Client: My target is a UspA domain-containing protein from Chloroflexota: MTLRDILVPVDGSDASLEAVSLACMTAKRNKGKVYVVYVVEVHRSLPLDADLRPEAIKGEDVLDRAERRAEEVDFEVEGELLQARDAAHAIVDEAIERSVSGIILGVGYKRPLTEGTGLAWPRGGKPAPLRGEFRLGRVSQYVLENAPCEVWLIRLPMAE

My starting design is a 63-residue minibinder: MSADDFEYIIVFLSYNPGHRKEIVEELLRFLERHRSREEAEEFAERLRRKFKNASVKFFFRYQ

In silico complex, binder last:
């Protein structure tokens, strides 16, 4: 199936911004649209429409960066900041609402948490710290399990 | 030889709703650590054999 309209959730990571570039190039080829979303999760103790200015400012900065990445490939995205109780549900709901043919997720590398408060260090002959382990958060797992469309995972090369 | 000079895209298609969670769990375990291109291709082939109508495709970007 060829992707036309694409949803790209972003969190400001390099992988999420590369996902925007891939989505733009794909949609441009197929004459579709790209929706970029940043979700601010609202704690249950607050009204859903609470004024979360610091979080909103961070989200708008991420959306601006996504728009700049789209401009680099001569494409215009539709950016949106959402407030929701659960980002994972909001992303799937947005994919349904927009009737996208695909969701593109940027994914990073995970580090083991078994090392306590610091990195495992190889000074005593222990194995070198693992870099580049993939981390797929609860949000991405939910999207993979529940999306109404194709899900593309973009993984950047490990720098080392 | 350059060890890890690839970007890849994993395309997940869910034609098999009875196995979707299992397929996602297999994918997550595969993605917990860095994998070579060969390992990714072998994983995609193994999924195709194990789950009817499952598809995970790897596309590598040229440098």
């Amino acid at each position: 199936m060829t992707l036309r309209d694409i949803l790209v959730p972003v969190d400001g990571s390099d992988a999420s911004l590369e996902a925007v570039s891939l989505a733009c190039m794909t949609a441009k080829r197929n004459k579709g649209k790209v929706y970029v979303v940043y979700v601010v999760e609202v704690h249950r103790s607050l009204p859903l429409d609470a004024d979360l200015r610091p979080e909103a400012i961070k989200g708008e900065d991420v959306l601006d960066r996504a728009e700049r990445r789209a401009e680099e490939v001569d494409f215009e995205v539709e950016g949106e900041l959402l407030q929701a109780r659960d980002a994972a549900h909001a992303i799937v709901d947005e994919a349904i609402e927009r009737s996208v043919s695909g969701i593109i997720l940027g994914v990073g590398y995970k580090r083991p948490l078994t090392e306590g408060t610091g990195l495992a260090w190889p000074r005593g002959g222990k194995p070198a710290p693992l870099r580049g382990e993939f981390r797929l958060g609860r949000v991405s797992q939910y999207v993979l399990e529940n999306a109404p469309c194709e899900v593309w995972l973009i993984r950047l090369p490990m720098a080392e | 030889m350059s060890a890890d000079d690839f970007e890849y895209i994993i395309v997940f298609l869910s034609y098999n709703p009875g196995h979707r969670k299992e397929i996602v769990e297999e994918l997550l375990r595969f993605l917990e650590r860095h994998r070579s291109r060969e390992e990714a291709e072998e994983f995609a082939e193994r999924l195709r054999r194990k789950f009817k109508n499952a598809s995970v495709k790897f596309f590598f970007r040229y440098q």

Where does it sit?

Consultant: Its first strand pairs with target strand V151 to R155, and its first helix lies against target Q141, L144 and E145. All structures and binding changes here are computed predictions, not measurements.

Client: Binder Y8 hydrogen-bonds to target R155, L13 touches target E150, L31 grazes target L153 and R155, and E32 has no steady partner. In what direction, if any, would Y8->K, L13->H, L31->N and E32->D move binding?

Consultant: Sharply downward, in the prediction. The mutant has no reliable placement, so its contacts are unknown. Making three largely hydrophobic positions polar may undermine packing.

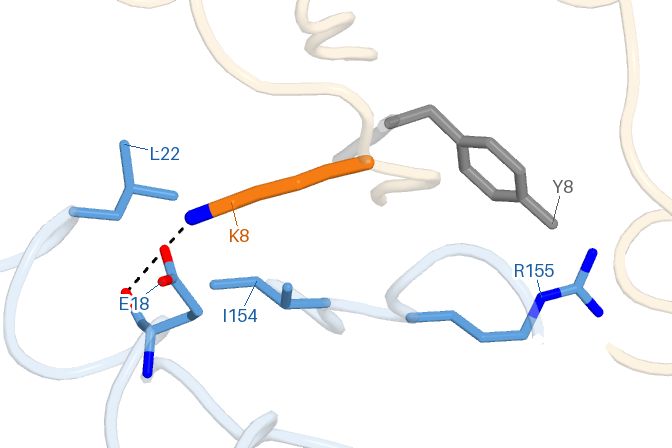
Y8->K near target E18, L22, I154 and R155, with the old side chain gray, the new one orange and target residues blue. Here and below, any dashes link polar atoms that lie close in one sampled model; the text follows the consensus of the predictions, so the two can differ.

Client: On the strand, E7 touches target L156 and P157, I9 touches target L22 and W152, and I10 and F12 pair with target L153 and V151. After E7->Y, I9->V, I10->V and F12->Y, does the design bind more or less avidly?

Consultant: Much less avidly, the prediction suggests, with no settled pose. The smaller valines and the added hydroxyl at position 12 might spoil the strand's fit.

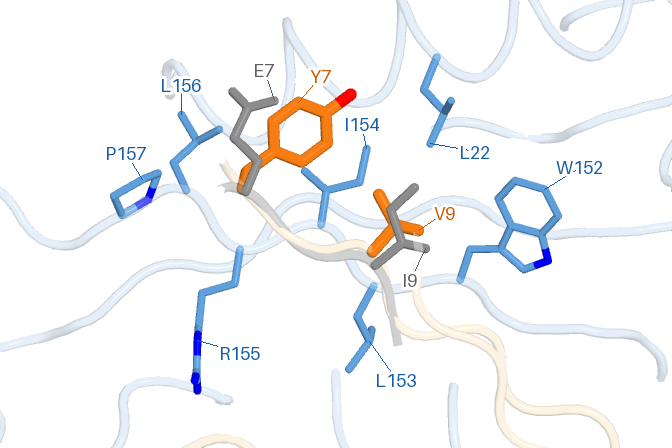
E7->Y and I9->V beside target L22 and W152 to P157.

Client: Suppose Y8->Q, R20->N, K21->H and L27->I were introduced. Y8 lies on target R155. In the helix, R20 hydrogen-bonds to the backbone of target L144, E145 and A147, K21 touches target E145, and L27 brushes target L144 and L153.

Consultant: Predicted binding weakens, and the placement is uncertain. Asparagine is probably too short to reach the backbone oxygens that arginine does.

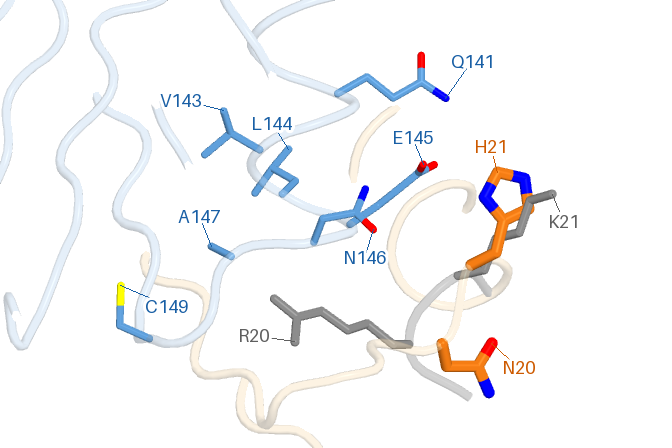
R20->N and K21->H near target Q141, L144, E145 and A147.

Client: Is the mutant with E7->G, F12->V, L13->F and R20->Y an improvement? The old residues rest on target L156 and P157, L144, E150, and E145, respectively.

Consultant: No, a predicted regression, without dependable contacts. Glycine may loosen the strand, and tyrosine cannot reproduce arginine's spread of hydrogen bond donors.

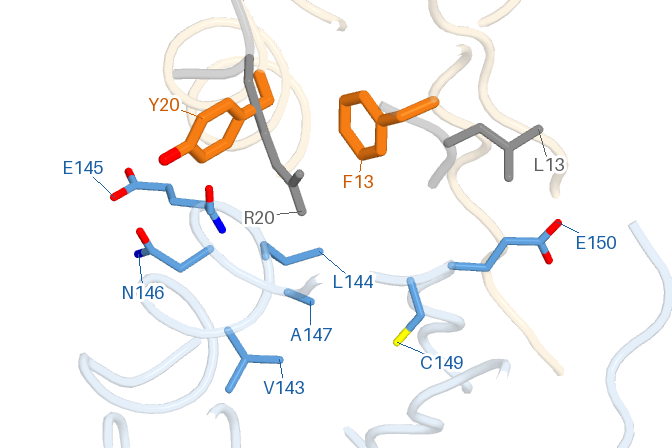
R20->Y and L13->F laid onto the earlier pose, near target L144, E145, A147 and E150.

Client: Loop residue D4, strand residue D5 and helix residue E32 have no steady target contacts. If the binder carried D4->Y, D5->E and E32->K, would binding get stronger?

Consultant: No, it is expected to stay about the same. Y4 finds no partner, E5 grazes target P157, and K32 makes a backbone hydrogen bond with target F134, apparently adding little. The starting design remains the running best.

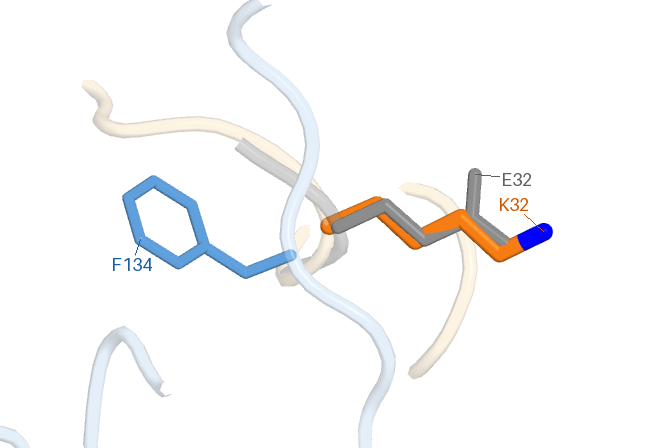
E32->K beside target F134.

Client: I9 meets target L22 and W152, F12 and R20 both contact target L144, and loop residue R33 bonds through its backbone to target R155. Do I9->M, F12->W, R20->V and R33->Q make a weaker binder?

Consultant: Yes, weaker as modelled, with no clear docking position. Valine has no side-chain donors to replace arginine's, and tryptophan may crowd the interface.

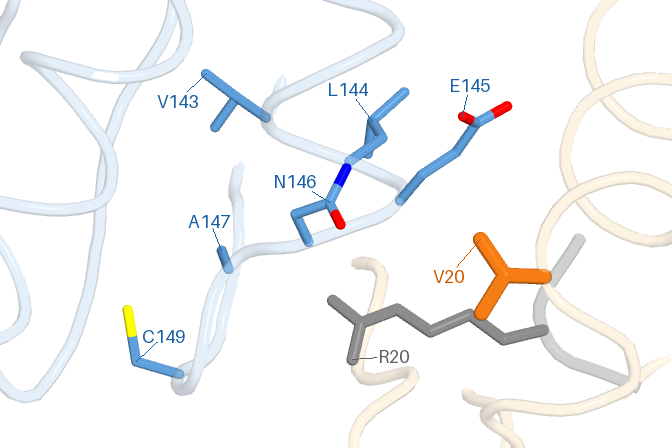
R20->V near target L144, E145 and A147.

Client: Which way would I10->D, L27->F, L31->M and E32->F move binding? I10 pairs with target L153, which L27 and L31 only skim, and E32 is free.

Consultant: Steeply downward, by prediction, and no trustworthy pose emerges. Aspartate suits strands poorly and may put a charge among hydrophobic side chains.

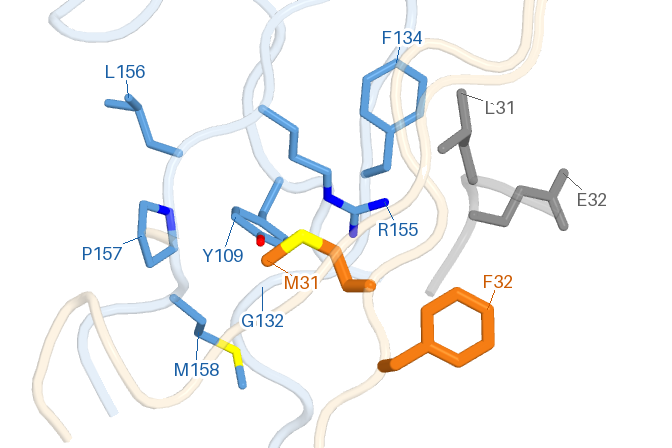
L31->M and E32->F laid onto the earlier pose, near target Y109, F134 and R155.

Client: In the helix, R20 bonds to the target backbone, L28 touches target Q141, L31 skims the target strand, and E32 has no partner. After R20->Q, L28->R, L31->S and E32->D, is binding more or less avid?

Consultant: Far less avid, as computed. The contacts are unresolved, but losing both leucines plausibly erodes the helix's hydrophobic face.

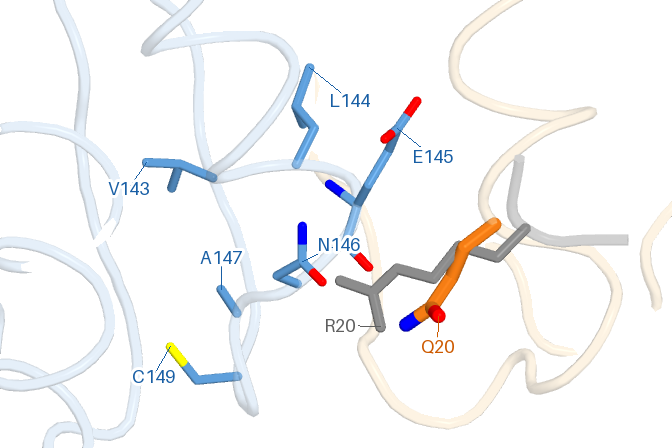
R20->Q near target L144, E145 and A147.

Client: Suppose the binder had Y8->F, F12->I, R20->K and E32->W. The first three positions contact target R155, L144 and E145, respectively, and the last contacts nothing steadily.

Consultant: Binding would be expected to weaken, and the pose is uncertain. Even conservative mutations can remove useful chemistry, perhaps here tyrosine's hydroxyl or arginine's branched tip.

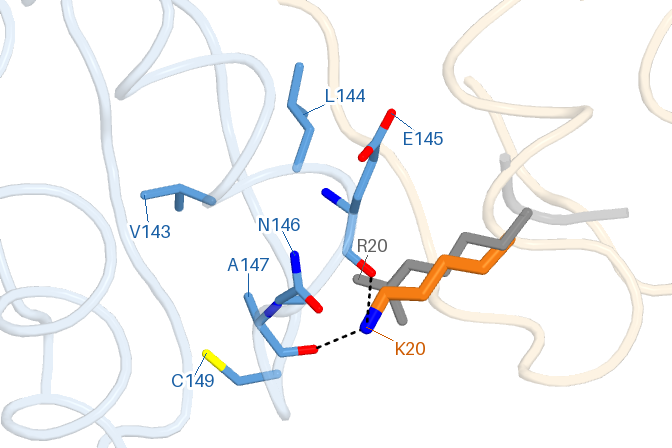
R20->K near target L144, E145 and A147.

Client: Do F6->Y, E7->L and R20->M improve binding? F6 grazes target L156 and P157, E7 rests on them near the like-charged target E18, and R20 bonds to the target backbone.

Consultant: No, predicted binding falls, with no reliable pose. Losing arginine's hydrogen bonds may outweigh any relief of charge repulsion.

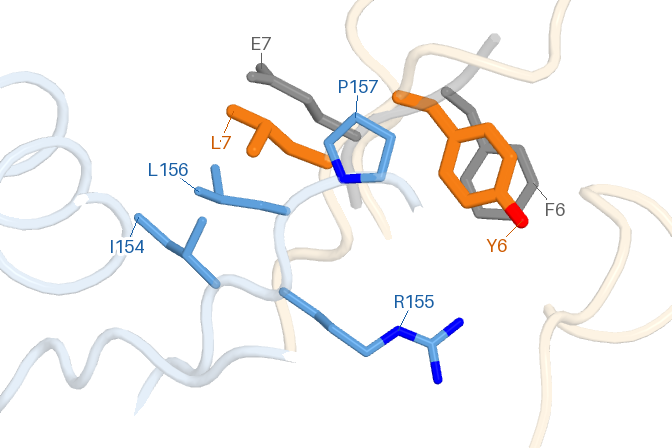
E7->L and F6->Y beside target I154 to P157.

Client: Would binding get stronger with F6->K, F12->N, S14->V and K57->R? F6 brushes target L156 and P157, while F12 touches target L144 and pairs with target V151. S14, in a loop, and K57, on the second strand, lack steady partners.

Consultant: Yes, it is predicted to get stronger, and this becomes the running best. K6 forms a salt bridge with target E18 and lies against target I154 and L156. N12 meets target E150, which R57 grazes, and V14 touches target C149.

The pose also shifts: target R155 and L153 now pair with binder E7 and I9 instead of Y8 and I10, and E7 gains a salt bridge to that arginine. The new strand register may underlie the gain, though no single mutation can be credited.

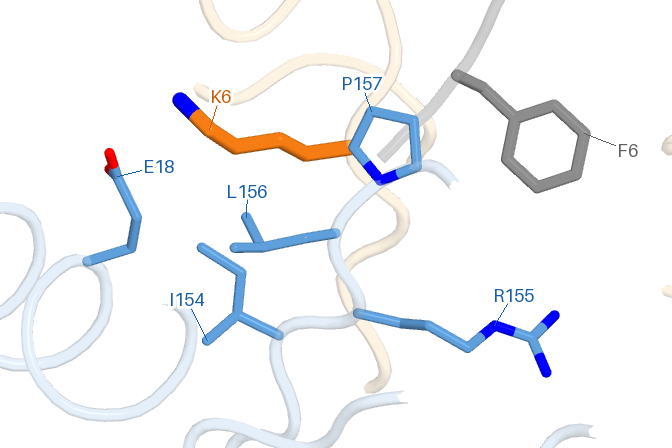
F6->K near target E18, I154 and L156, with the earlier binder laid onto the mutant's pose.

Client: Here N12 and R57 contact target E150, while L31 touches target F134 and bonds through its backbone to target R155. Do N12->K, L31->M and R57->S weaken binding?

Consultant: Yes, greatly, in the prediction, leaving no settled pose. The contacts don't explain it, since lysine might seem well suited to a nearby glutamate.

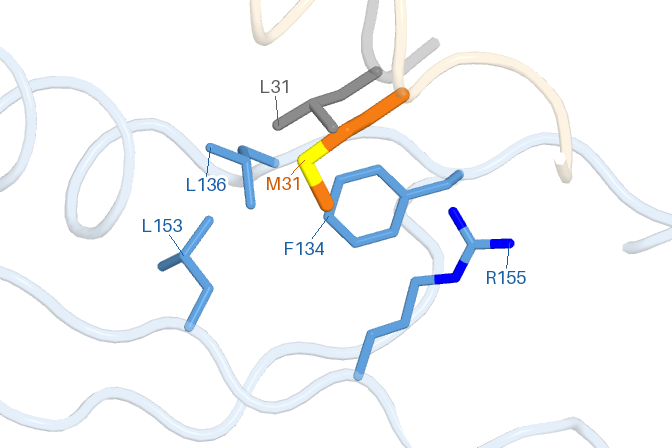
L31->M among target F134, L136, L153 and R155.

Client: In the running best, D5 touches target P157, E7 has its salt bridge with target R155, and E32 grazes target F134. In what direction would D5->E, E7->L and E32->K move binding?

Consultant: Strongly upward, as modelled, and all three carry forward. L7 loses the salt bridge but keeps the backbone pairing and packing with target R155. E5 grazes target R155 and P157, K32 grazes target E133 and F134, and binder L31 loses its hydrogen bond.

Those contacts hardly explain so large a gain, though shedding negative charge near target E18 and E133 may help. All three appeared in unsuccessful mutants of the starting design, so pose and accompanying mutations probably matter.

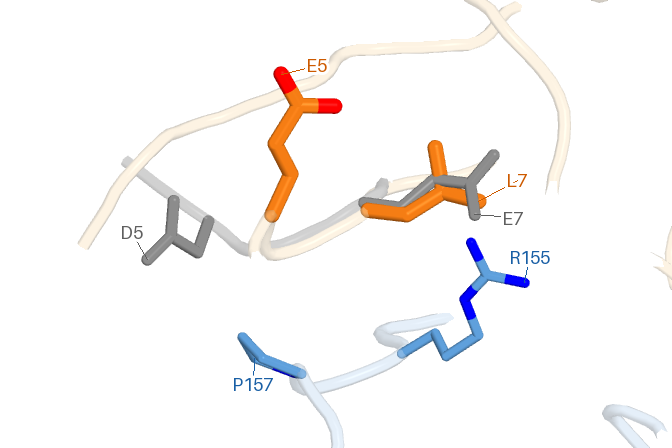
E7->L and D5->E beside target R155 and P157.

Client: Now D4 brushes target P157, I9 pairs with target L153, L28 touches target L136 and Q141, and R33 skims target R155. After D4->Y, I9->V, L28->A and R33->K, is binding more or less avid?

Consultant: More avid, by prediction, making this the running best. Y4 and the backbones of binder K33 and L31 hydrogen-bond to target R155. V9 keeps its pairing, A28 retains target L136, and binder H34 replaces L31 against target F134. Smaller side chains may let the binder settle around target R155.

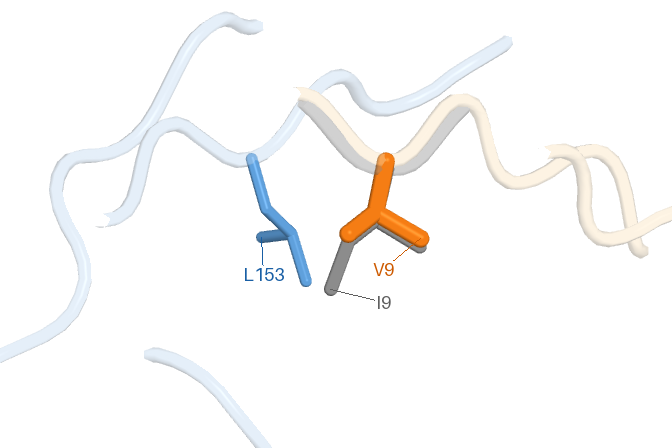
I9->V beside target L153.

Client: Suppose Y8->I, L13->M and V56->I were introduced. Y8 now lies on target L22 and I154, L13 grazes target L144, and V56, on the second strand, has no steady target contact.

Consultant: Computed binding weakens. I8 keeps target L22 but loses target I154, while M13 and I56 change no contacts. Binder H34 leaves target F134, and binder N12 gains a hydrogen bond to target E150. The lost packing probably outweighs that bond.

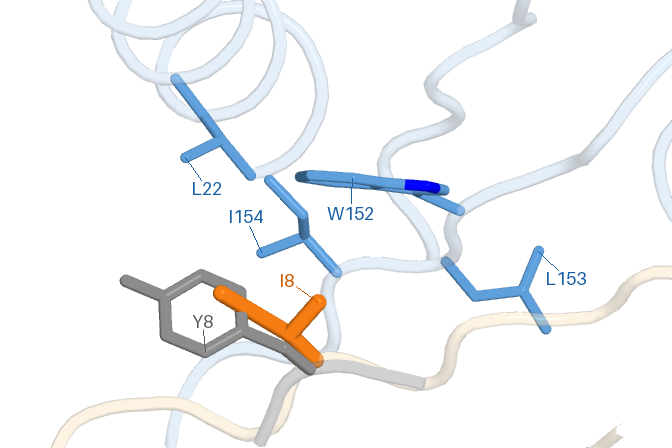
Y8->I near target L22, W152 and I154.

Client: Y4 bonds to target R155, V14 touches target C149, K21 touches target E145, and V24 nestles against target Q141, L144 and E145. Is the mutant with Y4->R, V14->A, K21->E and V24->A an improvement?

Consultant: No, a large predicted regression, with no dependable placement. The alanines likely sacrifice packing, while R4 and E21 would face like charges on the target.

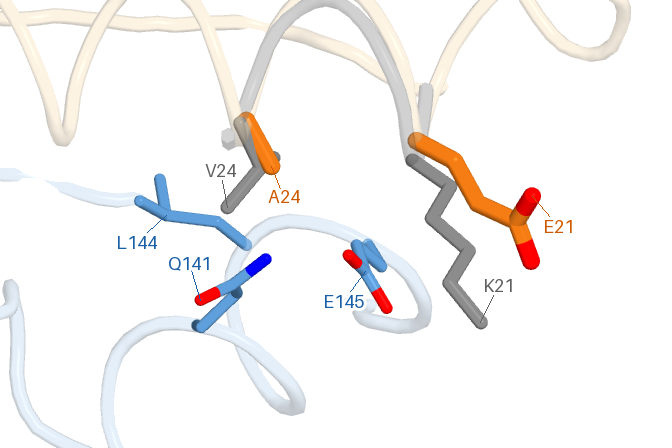
V24->A and K21->E against target Q141, L144 and E145.

Client: E5 skims target R155 to P157, V11 pairs with target V151 and touches target L144, R20 bonds to the backbone of target E145 and A147, and K32 pairs with target F134. Would E5->I, V11->Y, R20->K and K32->Y strengthen binding?

Consultant: No, it is expected to weaken greatly, and the pose is unresolved. Tyrosine may be too bulky at position 11, and lysine may not reproduce arginine's bonds.

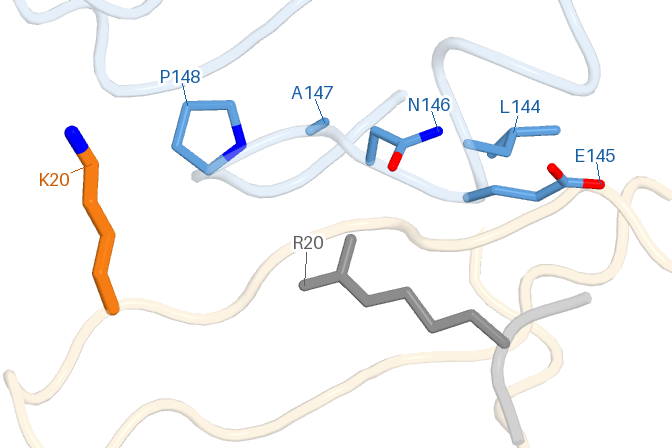
R20->K laid onto the earlier pose, near target L144 to P148.

Client: Which design comes out best overall?

Consultant: This one: MSAYEKLYVIVNLVYNPGHRKEIVEELARFLKKHRSREEAEEFAERLRRKFKNASVRFFFRYQ

It carries D4->Y, D5->E, F6->K, E7->L, I9->V, F12->N, S14->V, L28->A, E32->K, R33->K and K57->R. Its interface is confidently modelled, and its predicted binding is far better than the starting design's.

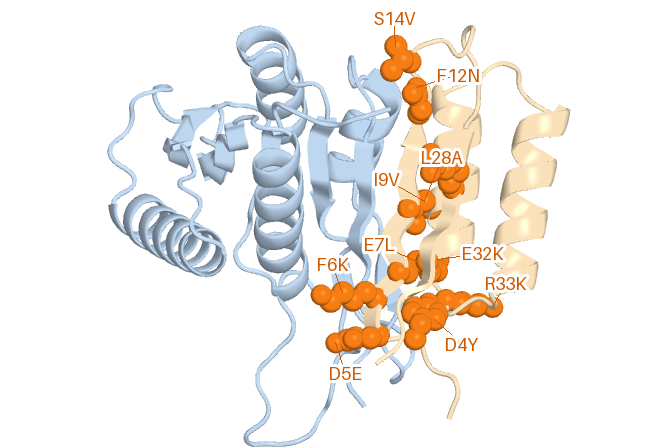
The final complex, with the target pale blue, the binder pale orange and side chains that differ from the start as orange spheres.

Client: What does this target want from a binder?

Consultant: The predictions favor a strand whose positions 7, 9 and 11 pair with target R155, L153 and V151, using leucine or valine. Around it, they favor lysine at 6 for target E18, tyrosine at 8 over target L22 and I154, isoleucine at 10 against target W152, and valine at 14 on target C149.

On the binder's helix, they favor arginine at 20 for the exposed backbone where the target helix ends, a positive charge at 21 beside target E145, and valine at 24. Binder Y4 and residues 31 to 34 complete the interface at target R155 and F134.

They disfavor like charges facing each other, an acid mid-strand, and smaller side chains at 8, 14 or 24. Every mutant replacing binder R20 or L31 also fares worse. Because the mutations come in groups, each of these preferences is an inference.